# Mutational analysis of a nanobody against a YHS domain-containing protein

The target was a YHS domain-containing protein from Pseudomonadota.

Target sequence: MTGHFSLMTIILLFTSSALATEPLVYTGLRSNTALGGYDSVSYFESGQPAKGSAGHATEYNGATWRFANPENLARFKNDPQRYAPSYGGYCAWAVSQGYLAKGDPQHWAIRNERLYLNVNKSVHDQWLADPEGFILKANANWPRVLE

Starting nanobody, numbered sequentially along the chain: QVQLQESGGGLVQAGGSLRLSCAASGNISNIVFMGWYRQAPGKERELVASINSGGSTNYADSVKGRFTISRDNAKNTVYLQMNSLKPEDTAVYYCAAIVIRRRGEGSPVGDFKDYWGQGTQVTVSS

Predicted structure:
């Protein structure tokens, strides 16, 4: 007998996904530029934040990403998941707590080859006291925290 | 909207002990973290110890094994027990609290706001 696991049921399952209400990438209120226009590759390649330029930019995950030079732009385009900050550039500590807040390009860390940002120095100091613990909690909340 | 009052500082000989207290009052329901920072003359303020709303604690490497942070939820008070004090522990100790303020009802987006006490002097003589 034709046992139809309903194609309708499969379609309903595929269409019942939760919809995000906040952008996947933090860009601020009046900008579509990720990371405040800072070069996300520079943290890995030179160990410090560097401002990007409009002349070295690309689109990724709905936002504009800027780079200090064409080499960093090329690195990002070849592996954006590696170089983009975790959690879309939102504050990693806030995500661990079930909230969204801006990530400040000047308050950052690389852990396990991933870039993390925090909203300010006090939160950054708190996050650095237990990065692995906060990362585990943030991973459990991401990306559902966007809804 | 959060007020923090430190107490328990003072002058103590090296090797001695002090216990700092920090009482929180006001709109304290959204405090997610409390901690102690210190600032010695000519230095940046640094984290000493912290405790989050779930009770997890963290310490600066320079104080591990000597200092203990604890909390009394009924009194909304955080304590820093400081043992085996050294001259290099001399500083003004500040209590801090981090509050999460949501942008709107049901919104996951919020701001973090820091509140600070006035500070209490700890002086460790040799």
């Amino acid at each position: 007998m034709t046992g139809h696991f309903s194609l309708m049921t499969i379609i309903l399952l595929f269409t019942s996904s939760a919809l995000a209400t906040e952008p996947l990438v933090y860009t601020g209120l009046r900008s579509n530029t990720a990371l405040g226009g800072y070069d996300s590759v520079s943290y890995f390649e030179s160990g410090q934040p560097a401002k990007g330029s409009a002349g070295h930019a690309t689109e990724y995950n709905g936002a504009t990403w800027r780079f200090a030079n064409p080499e960093n732009l090329a690195r990002f385009k070849n592996d954006p998941q590696r170089y983009a900050p975790s959690y879309g550039g939102y504050c990693a500590w806030a995500v661990s707590q079930g909230y969204l807040a801006k990530g400040d390009p000047q308050h950052w860390a690389i852990r396990n080859e991933r870039l993390y940002l925090n909203v300010n120095k006090s939160v950054h100091d708190q996050w650095l006291a237990d990065p692995e613990g906060f990362i585990l909690k943030a991973n459990a909340n991401w990306p559902r925290v966007l809804e | 909207q959060v007020q923090l009052q430190e107490s328990g500082g003072g002058l103590v000989q090296a090797g001695g002990s002090l216990r700092l207290s920090c009482a929180a009052s006001g709109n304290i329901s959204n405090i997610v973290f409390m901690g102690w920072y210190r600032q010695a003359p000519g230095k940046e303020r640094e984290l000493v110890a912290s405790i989050n709303s779930g009770g997890s604690t963290n310490y600066a490497d320079s104080v591990k094994g000597r200092f203990t942070i604890s909390r009394d939820n009924a009194k909304n008070t955080v304590y820093l027990q400081m043992n085996s004090l050294k001259p290099e522990d001399t500083a003004v100790y500040y209590c801090a609290a981090i509050v999460i303020r949501r942008r709107g009802e049901g919104s996951p987006v919020g701001d973090f706001k820091d509140y600070w006490g006035q500070g209490t002097q700890v002086t460790v003589s040799s």

All structures and binding outcomes reported here were predicted by computation rather than measured.

## 1. Val109 to Ile

In predicted binding, Val109 to Ile in CDR3 was neither a gain nor a loss relative to the starting design, which was retained. The longer side chain stayed against target Leu100 but exchanged Glu22 for Tyr26 and Tyr90. Binder Asn52 also gained a hydrogen bond to target Gln97, without net benefit.

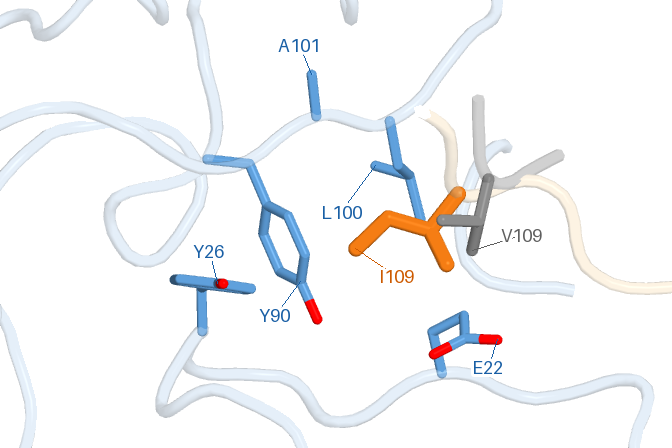
Val109 to Ile (old side chain gray, new orange) with target Glu22, Tyr26, Tyr90 and Leu100 (blue). Here and below, any dashes link polar atoms that lie close in one sampled model; the text counts only contacts that most of the models share.

## 2. Asp114 to Phe

With Asp114 to Phe in CDR3, predicted engagement with the target faded. Aspartate had hydrogen-bonded to target Ser122, which a phenyl ring cannot do. That loss may have mattered, although the variant could not be placed reliably on the target.

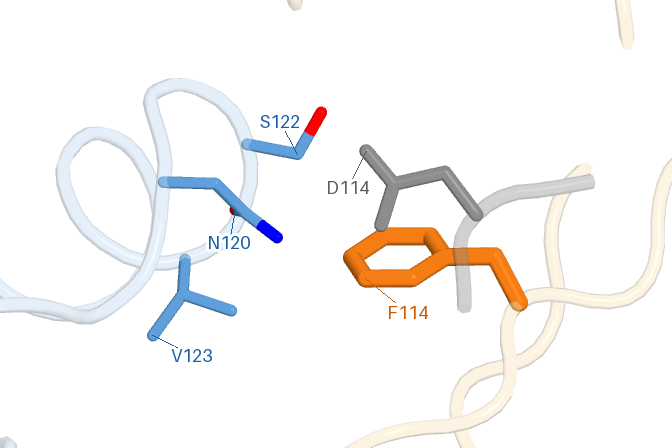
Asp114 to Phe with target Asn120, Ser122 and Val123.

## 3. Phe33 to Asn

Against the starting design, Phe33 to Asn in CDR1 won on predicted binding by a wide margin and was carried forward. Phenylalanine had rested against target Trp93 and Gln126. Asparagine kept the Trp93 contact and hydrogen-bonded to Gln126, while binder Asn58 gained packing against target Phe134. A small amide may have fitted better among the neighboring binder residues then present.

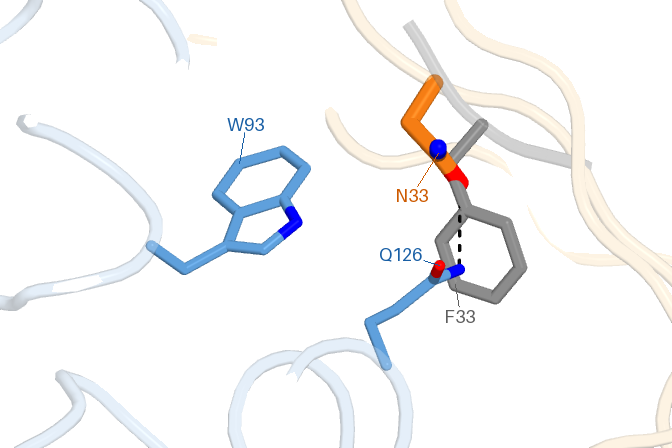
Phe33 to Asn with target Trp93 and Gln126.

## 4. Asn58 to Tyr and Ile100 to Gly

In predicted binding, Asn58 to Tyr in CDR2 with Ile100 to Gly in CDR3 was a large step backward from the best design so far. Asn58 had hydrogen-bonded to target Asp130 and contacted Phe134, while Ile100 had leaned on target Tyr99. Glycine offers no side chain for such packing, but no dependable complex emerged, and neither mutation could be blamed individually.

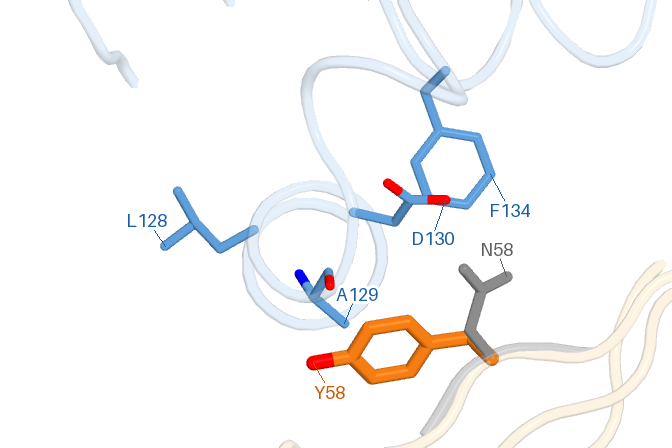
Asn58 to Tyr, overlaid on the earlier pose, with target Asp130 and Phe134.

## 5. Gly110 to Val

With Gly110 to Val in CDR3, predicted engagement intensified, and the mutation was kept. The backbone-to-backbone hydrogen bond with target Leu100 persisted, and the new side chain met target Tyr99, which binder Phe112 ceased to touch. Valine probably added hydrophobic contact while suiting an extended backbone.

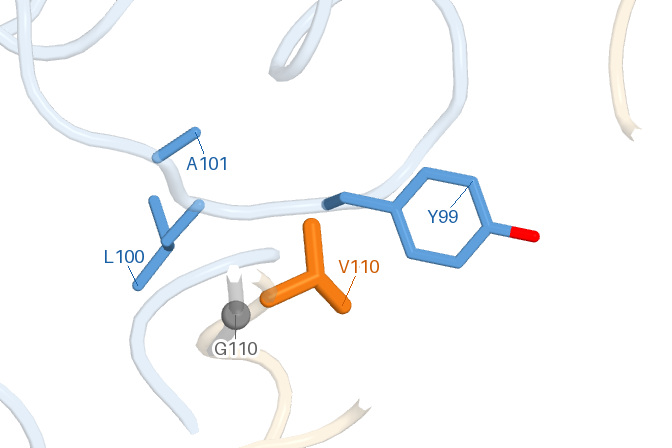
Gly110 to Val with target Tyr99, Leu100 and Ala101.

## 6. Phe112 to Ala and Asp114 to Gln

Against the best design so far, Phe112 to Ala with Asp114 to Gln, both in CDR3, lost heavily on predicted binding. The ring had covered target Trp93, Ala94, Val119 and Val123, whereas alanine made only a backbone hydrogen bond to Asn120. Gln114 touched target Ser122 without the former hydrogen bond, and binder Tyr37 and Pro108 also lost bonds. Uncovering the hydrophobic patch plausibly contributed.

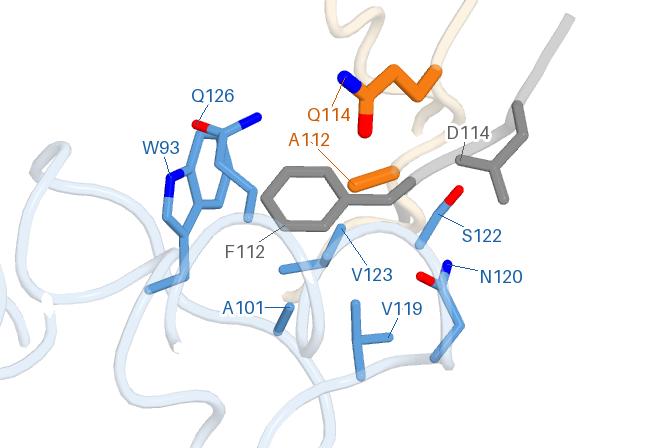
Phe112 to Ala and Asp114 to Gln with target Trp93, Val119, Asn120, Ser122 and Val123.

## 7. Ile98 to Val

In predicted binding, Ile98 to Val in CDR3 was a large step backward. Both side chains contacted target Trp93, but binder Asn33 and Ser50 lost their hydrogen bonds to target Gln126, and binder Tyr37 lost its bond to the target's Ser122 backbone. Removing one methyl group apparently rearranged this interface, and new contacts with target Gln97, Ala129 and Lys137 did not compensate.

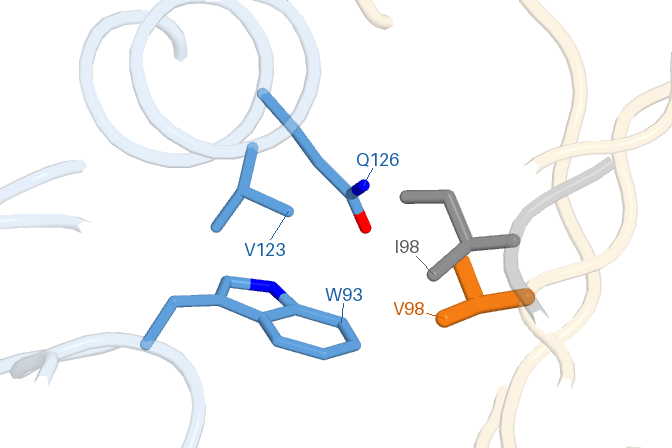
Ile98 to Val with target Trp93, Val123 and Gln126.

## 8. Ser50 to Leu and Ile98 to Val

With Ser50 to Leu in CDR2 and Ile98 to Val, predicted engagement faded sharply. Leucine, lacking a hydroxyl, replaced the hydrogen bond to target Gln126 with packing against Phe134. Val98 still met target Trp93, and binder Tyr37 again lost its bond. Because Val98 alone had fared poorly too, leucine's share was unclear.

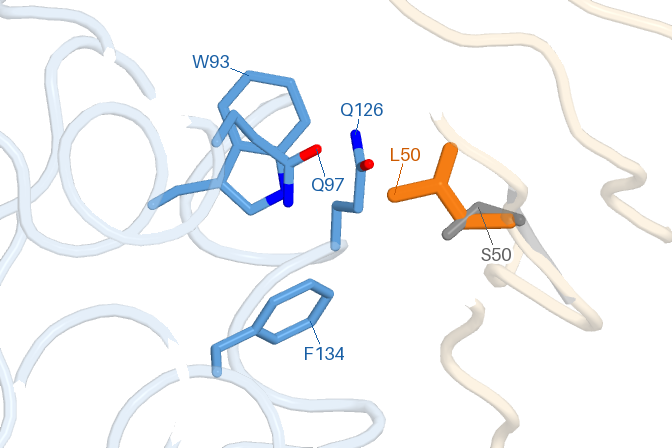
Ser50 to Leu, with the old binder overlaid on the new pose, beside target Gln126 and Phe134.

## 9. Ser50 to Thr and Val110 to Ile

Against the best design so far, Ser50 to Thr with Val110 to Ile lost on predicted binding. Threonine touched target Gln126 but, despite its hydroxyl, no longer hydrogen-bonded to it. Ile110 preserved valine's contacts, yet nearby Pro108 separated from target Leu100, and binder Tyr37 lost its bond. Extra bulk at either site may have disturbed the fit.

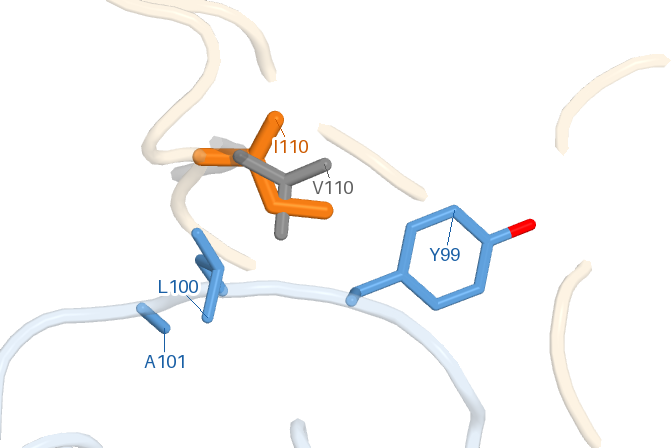
Val110 to Ile with target Tyr99, Leu100 and Ala101.

## 10. Val109 to Ile

In predicted binding, Val109 to Ile, now alongside Asn33 and Val110, was a step backward. The side chain kept target Leu100 but left Glu22 for Tyr90 and Ala101. The binder shifted, losing hydrogen bonds from its Tyr37, Ser50 and Pro108. The mutation had been neutral earlier, so its cost appeared to depend on context.

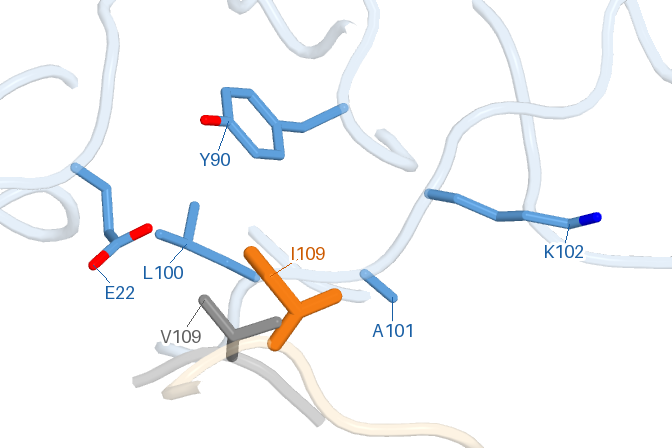
Val109 to Ile with target Glu22, Tyr90, Leu100 and Ala101.

## 11. Ile100 to Gln and Arg102 to Ile

With Ile100 to Gln and Arg102 to Ile in CDR3, predicted engagement fell steeply. Ile100 had packed against target Tyr99, which binder Arg102 only grazed. Polar glutamine may have been a poor partner for that ring, but the variant's placement was uncertain and the mutations were not separated.

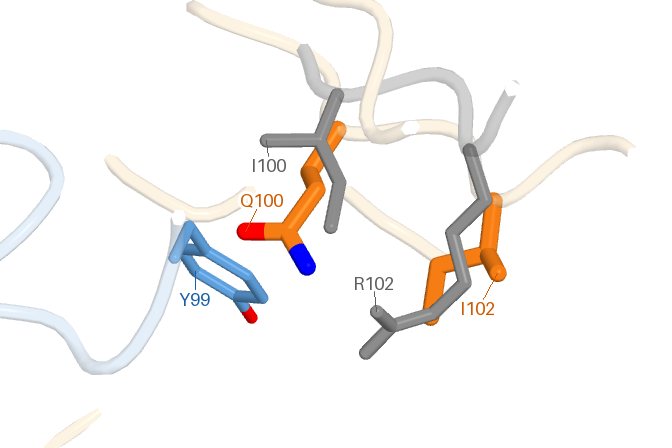
Ile100 to Gln and Arg102 to Ile, overlaid on the earlier pose, with target Tyr99.

## 12. Val32 to Trp

Against the best design so far, Val32 to Trp in CDR1 lost on predicted binding. Valine had contacted target Tyr99, whereas tryptophan lay against Trp93 and Gln97. Binder Asn33 lost its own contact with Trp93, suggesting that the large indole competed with its neighbor.

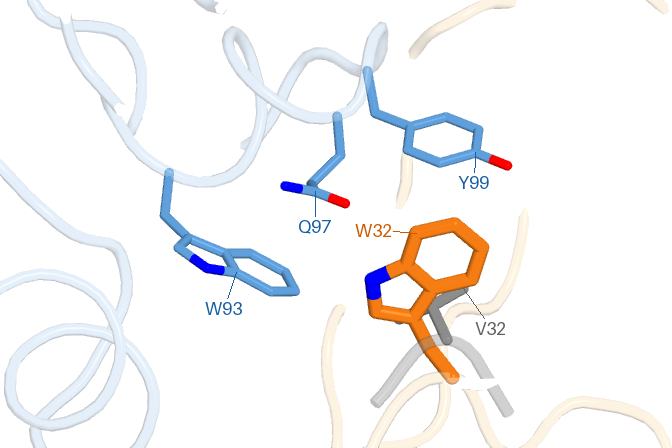
Val32 to Trp with target Trp93, Gln97 and Tyr99.

## 13. Ser56 to Val and Phe112 to Trp

In predicted binding, Ser56 to Val in CDR2 with Phe112 to Trp was a large step backward. Position 56 only brushed target Lys137 in either form. Trp112 kept phenylalanine's partners and added target Ala101, and binder Tyr37 and Asp114 gained contacts, although Val32 left target Tyr99. These changes did not explain so large a decline.

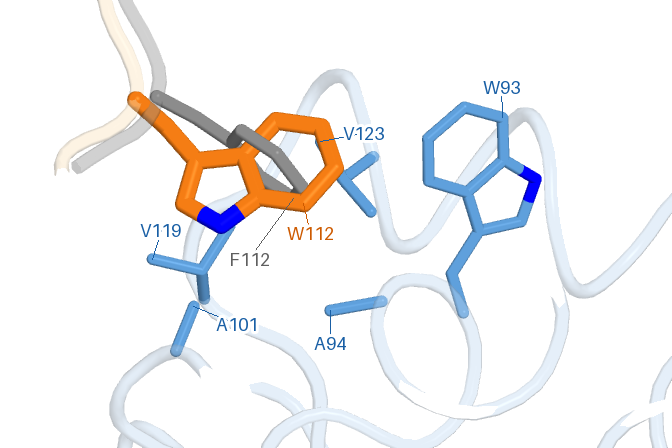
Phe112 to Trp with target Trp93, Ala94, Ala101, Val119 and Val123.

## 14. Asn33 to Tyr and Ser50 to His

With Asn33 to Tyr and Ser50 to His, predicted engagement weakened. Tyrosine lay against target Trp93 and Gln126 without asparagine's hydrogen bond, while histidine both bonded to and packed against Gln126. Two larger side chains may have crowded this area, where binder Ile98 now also met target Ser122 and Val123.

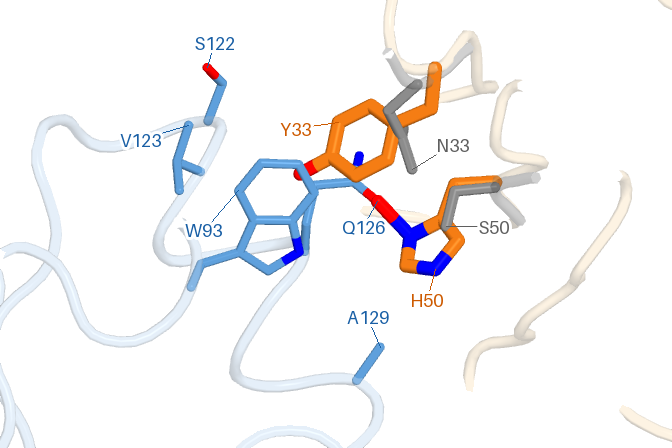
Asn33 to Tyr and Ser50 to His with target Trp93, Ser122, Val123 and Gln126.

## 15. Asn58 to Gly

Against the best design so far, Asn58 to Gly lost on predicted binding. Asparagine had only skimmed target Asp130 and Phe134, and glycine made no consistent contact. Such light contacts explained little, though added backbone flexibility may have contributed.

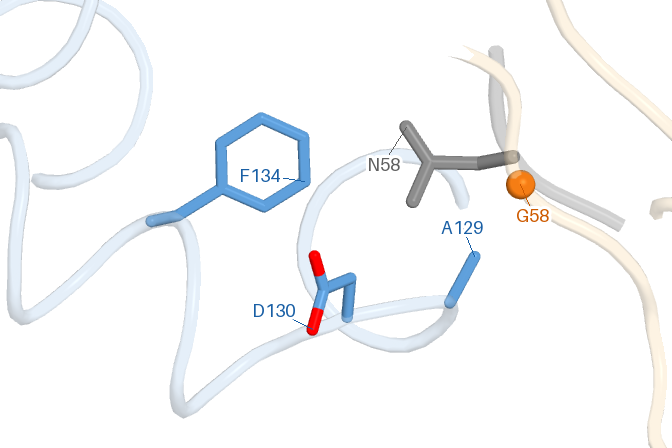
Asn58 to Gly with target Ala129, Asp130 and Phe134.

## 16. Ile98 to Ser

In predicted binding, Ile98 to Ser was a major step backward. Isoleucine had rested on target Trp93, and the variant had no well-defined binding mode. A small polar residue was probably unsuited to this hydrophobic environment.

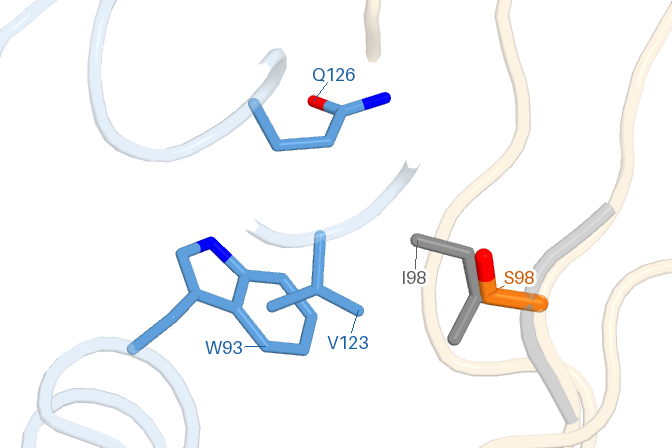
Ile98 to Ser, overlaid on the earlier pose, with target Trp93, Val123 and Gln126.

## 17. Asn33 to Phe and Ile98 to Val

With Asn33 to Phe and Ile98 to Val, predicted engagement intensified, and both mutations were kept. The restored phenylalanine gave up the hydrogen bond to target Gln126 but packed against Trp93, Val123 and Gln126. Val98 withdrew from target Trp93 and only grazed Ser122 and Val123. Binder Tyr37, Arg45 and Asp114 gained contacts with target Ser122, Lys121 and Asn120, respectively.

Val98 had been harmful alongside Asn33, and Phe33 had been inferior to asparagine alongside Ile98. The positions therefore appeared coupled, with the shorter valine perhaps making room for the ring.

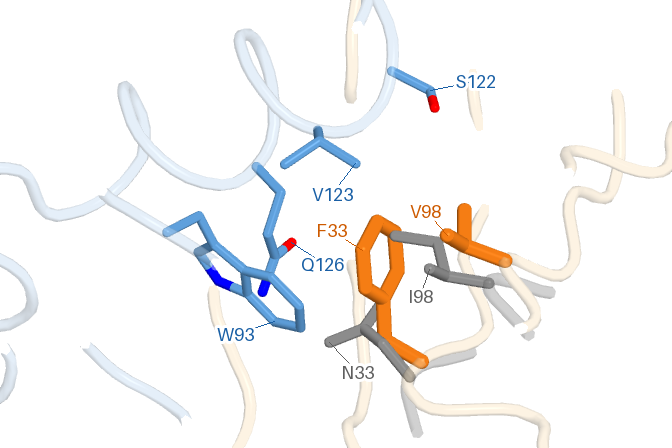
Asn33 to Phe and Ile98 to Val with target Trp93, Ser122, Val123 and Gln126.

## 18. Arg103 to Tyr

Against the best design so far, Arg103 to Tyr in CDR3 lost on predicted binding. Arginine had lightly touched target Leu29, while tyrosine found no stable partner, and the contacts just gained by binder Tyr37 and Arg45 disappeared. Charge may have mattered, since Arg103 had formed a salt bridge with target Glu22 in the starting design.

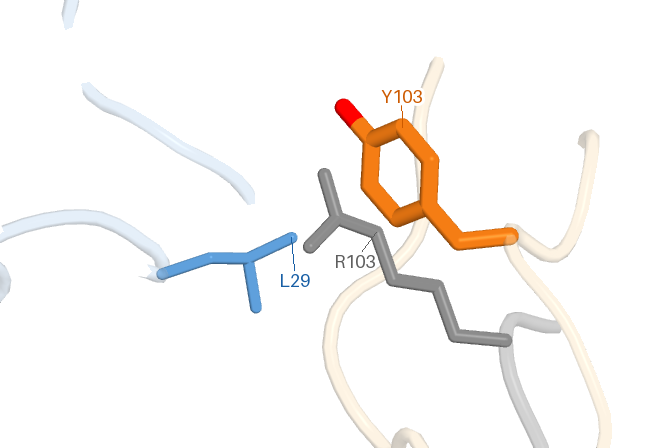
Arg103 to Tyr with target Leu29.

## Final design and target preferences

Variant 17 was the best overall, with far better predicted binding than the starting design. It differed from the start only by Ile98 to Val and Gly110 to Val.

Final sequence: QVQLQESGGGLVQAGGSLRLSCAASGNISNIVFMGWYRQAPGKERELVASINSGGSTNYADSVKGRFTISRDNAKNTVYLQMNSLKPEDTAVYYCAAVVIRRRGEGSPVVDFKDYWGQGTQVTVSS

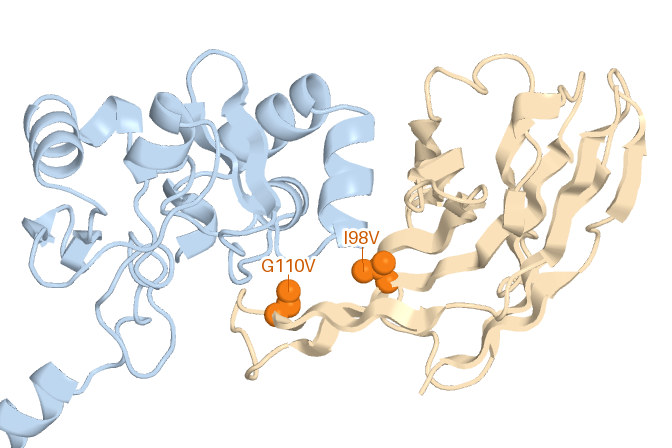
The final complex, with the target pale blue, the binder pale orange and the changed side chains, Val98 and Val110, as orange spheres.

The predictions favored hydrophobic cover of target Trp93 and Val123 by binder Phe112 and Phe33, the latter paired with Val98. With Ile98, asparagine was preferred at position 33. They also favored backbone hydrogen bonds from binder Pro108 and Val110 to target Leu100, with Val109 packed alongside and the aliphatic binder residues Ile100 and Val110 against target Tyr99. Small polar side chains completed the interface, with binder Ser50 bonding to target Gln126 and binder Asp114 to target Asn120 and Ser122, supported by framework Tyr37 and Arg45.

The predictions disfavored extra bulk at binder positions 32, 109 and 114, serine at 98, glycine at 58 and tyrosine at 103. Replacements at 50, 100 and 112 also fared poorly, although they were tested only alongside other mutations. Added packing generally did not pay when hydrogen bonds to target Leu100 or Ser122 were lost.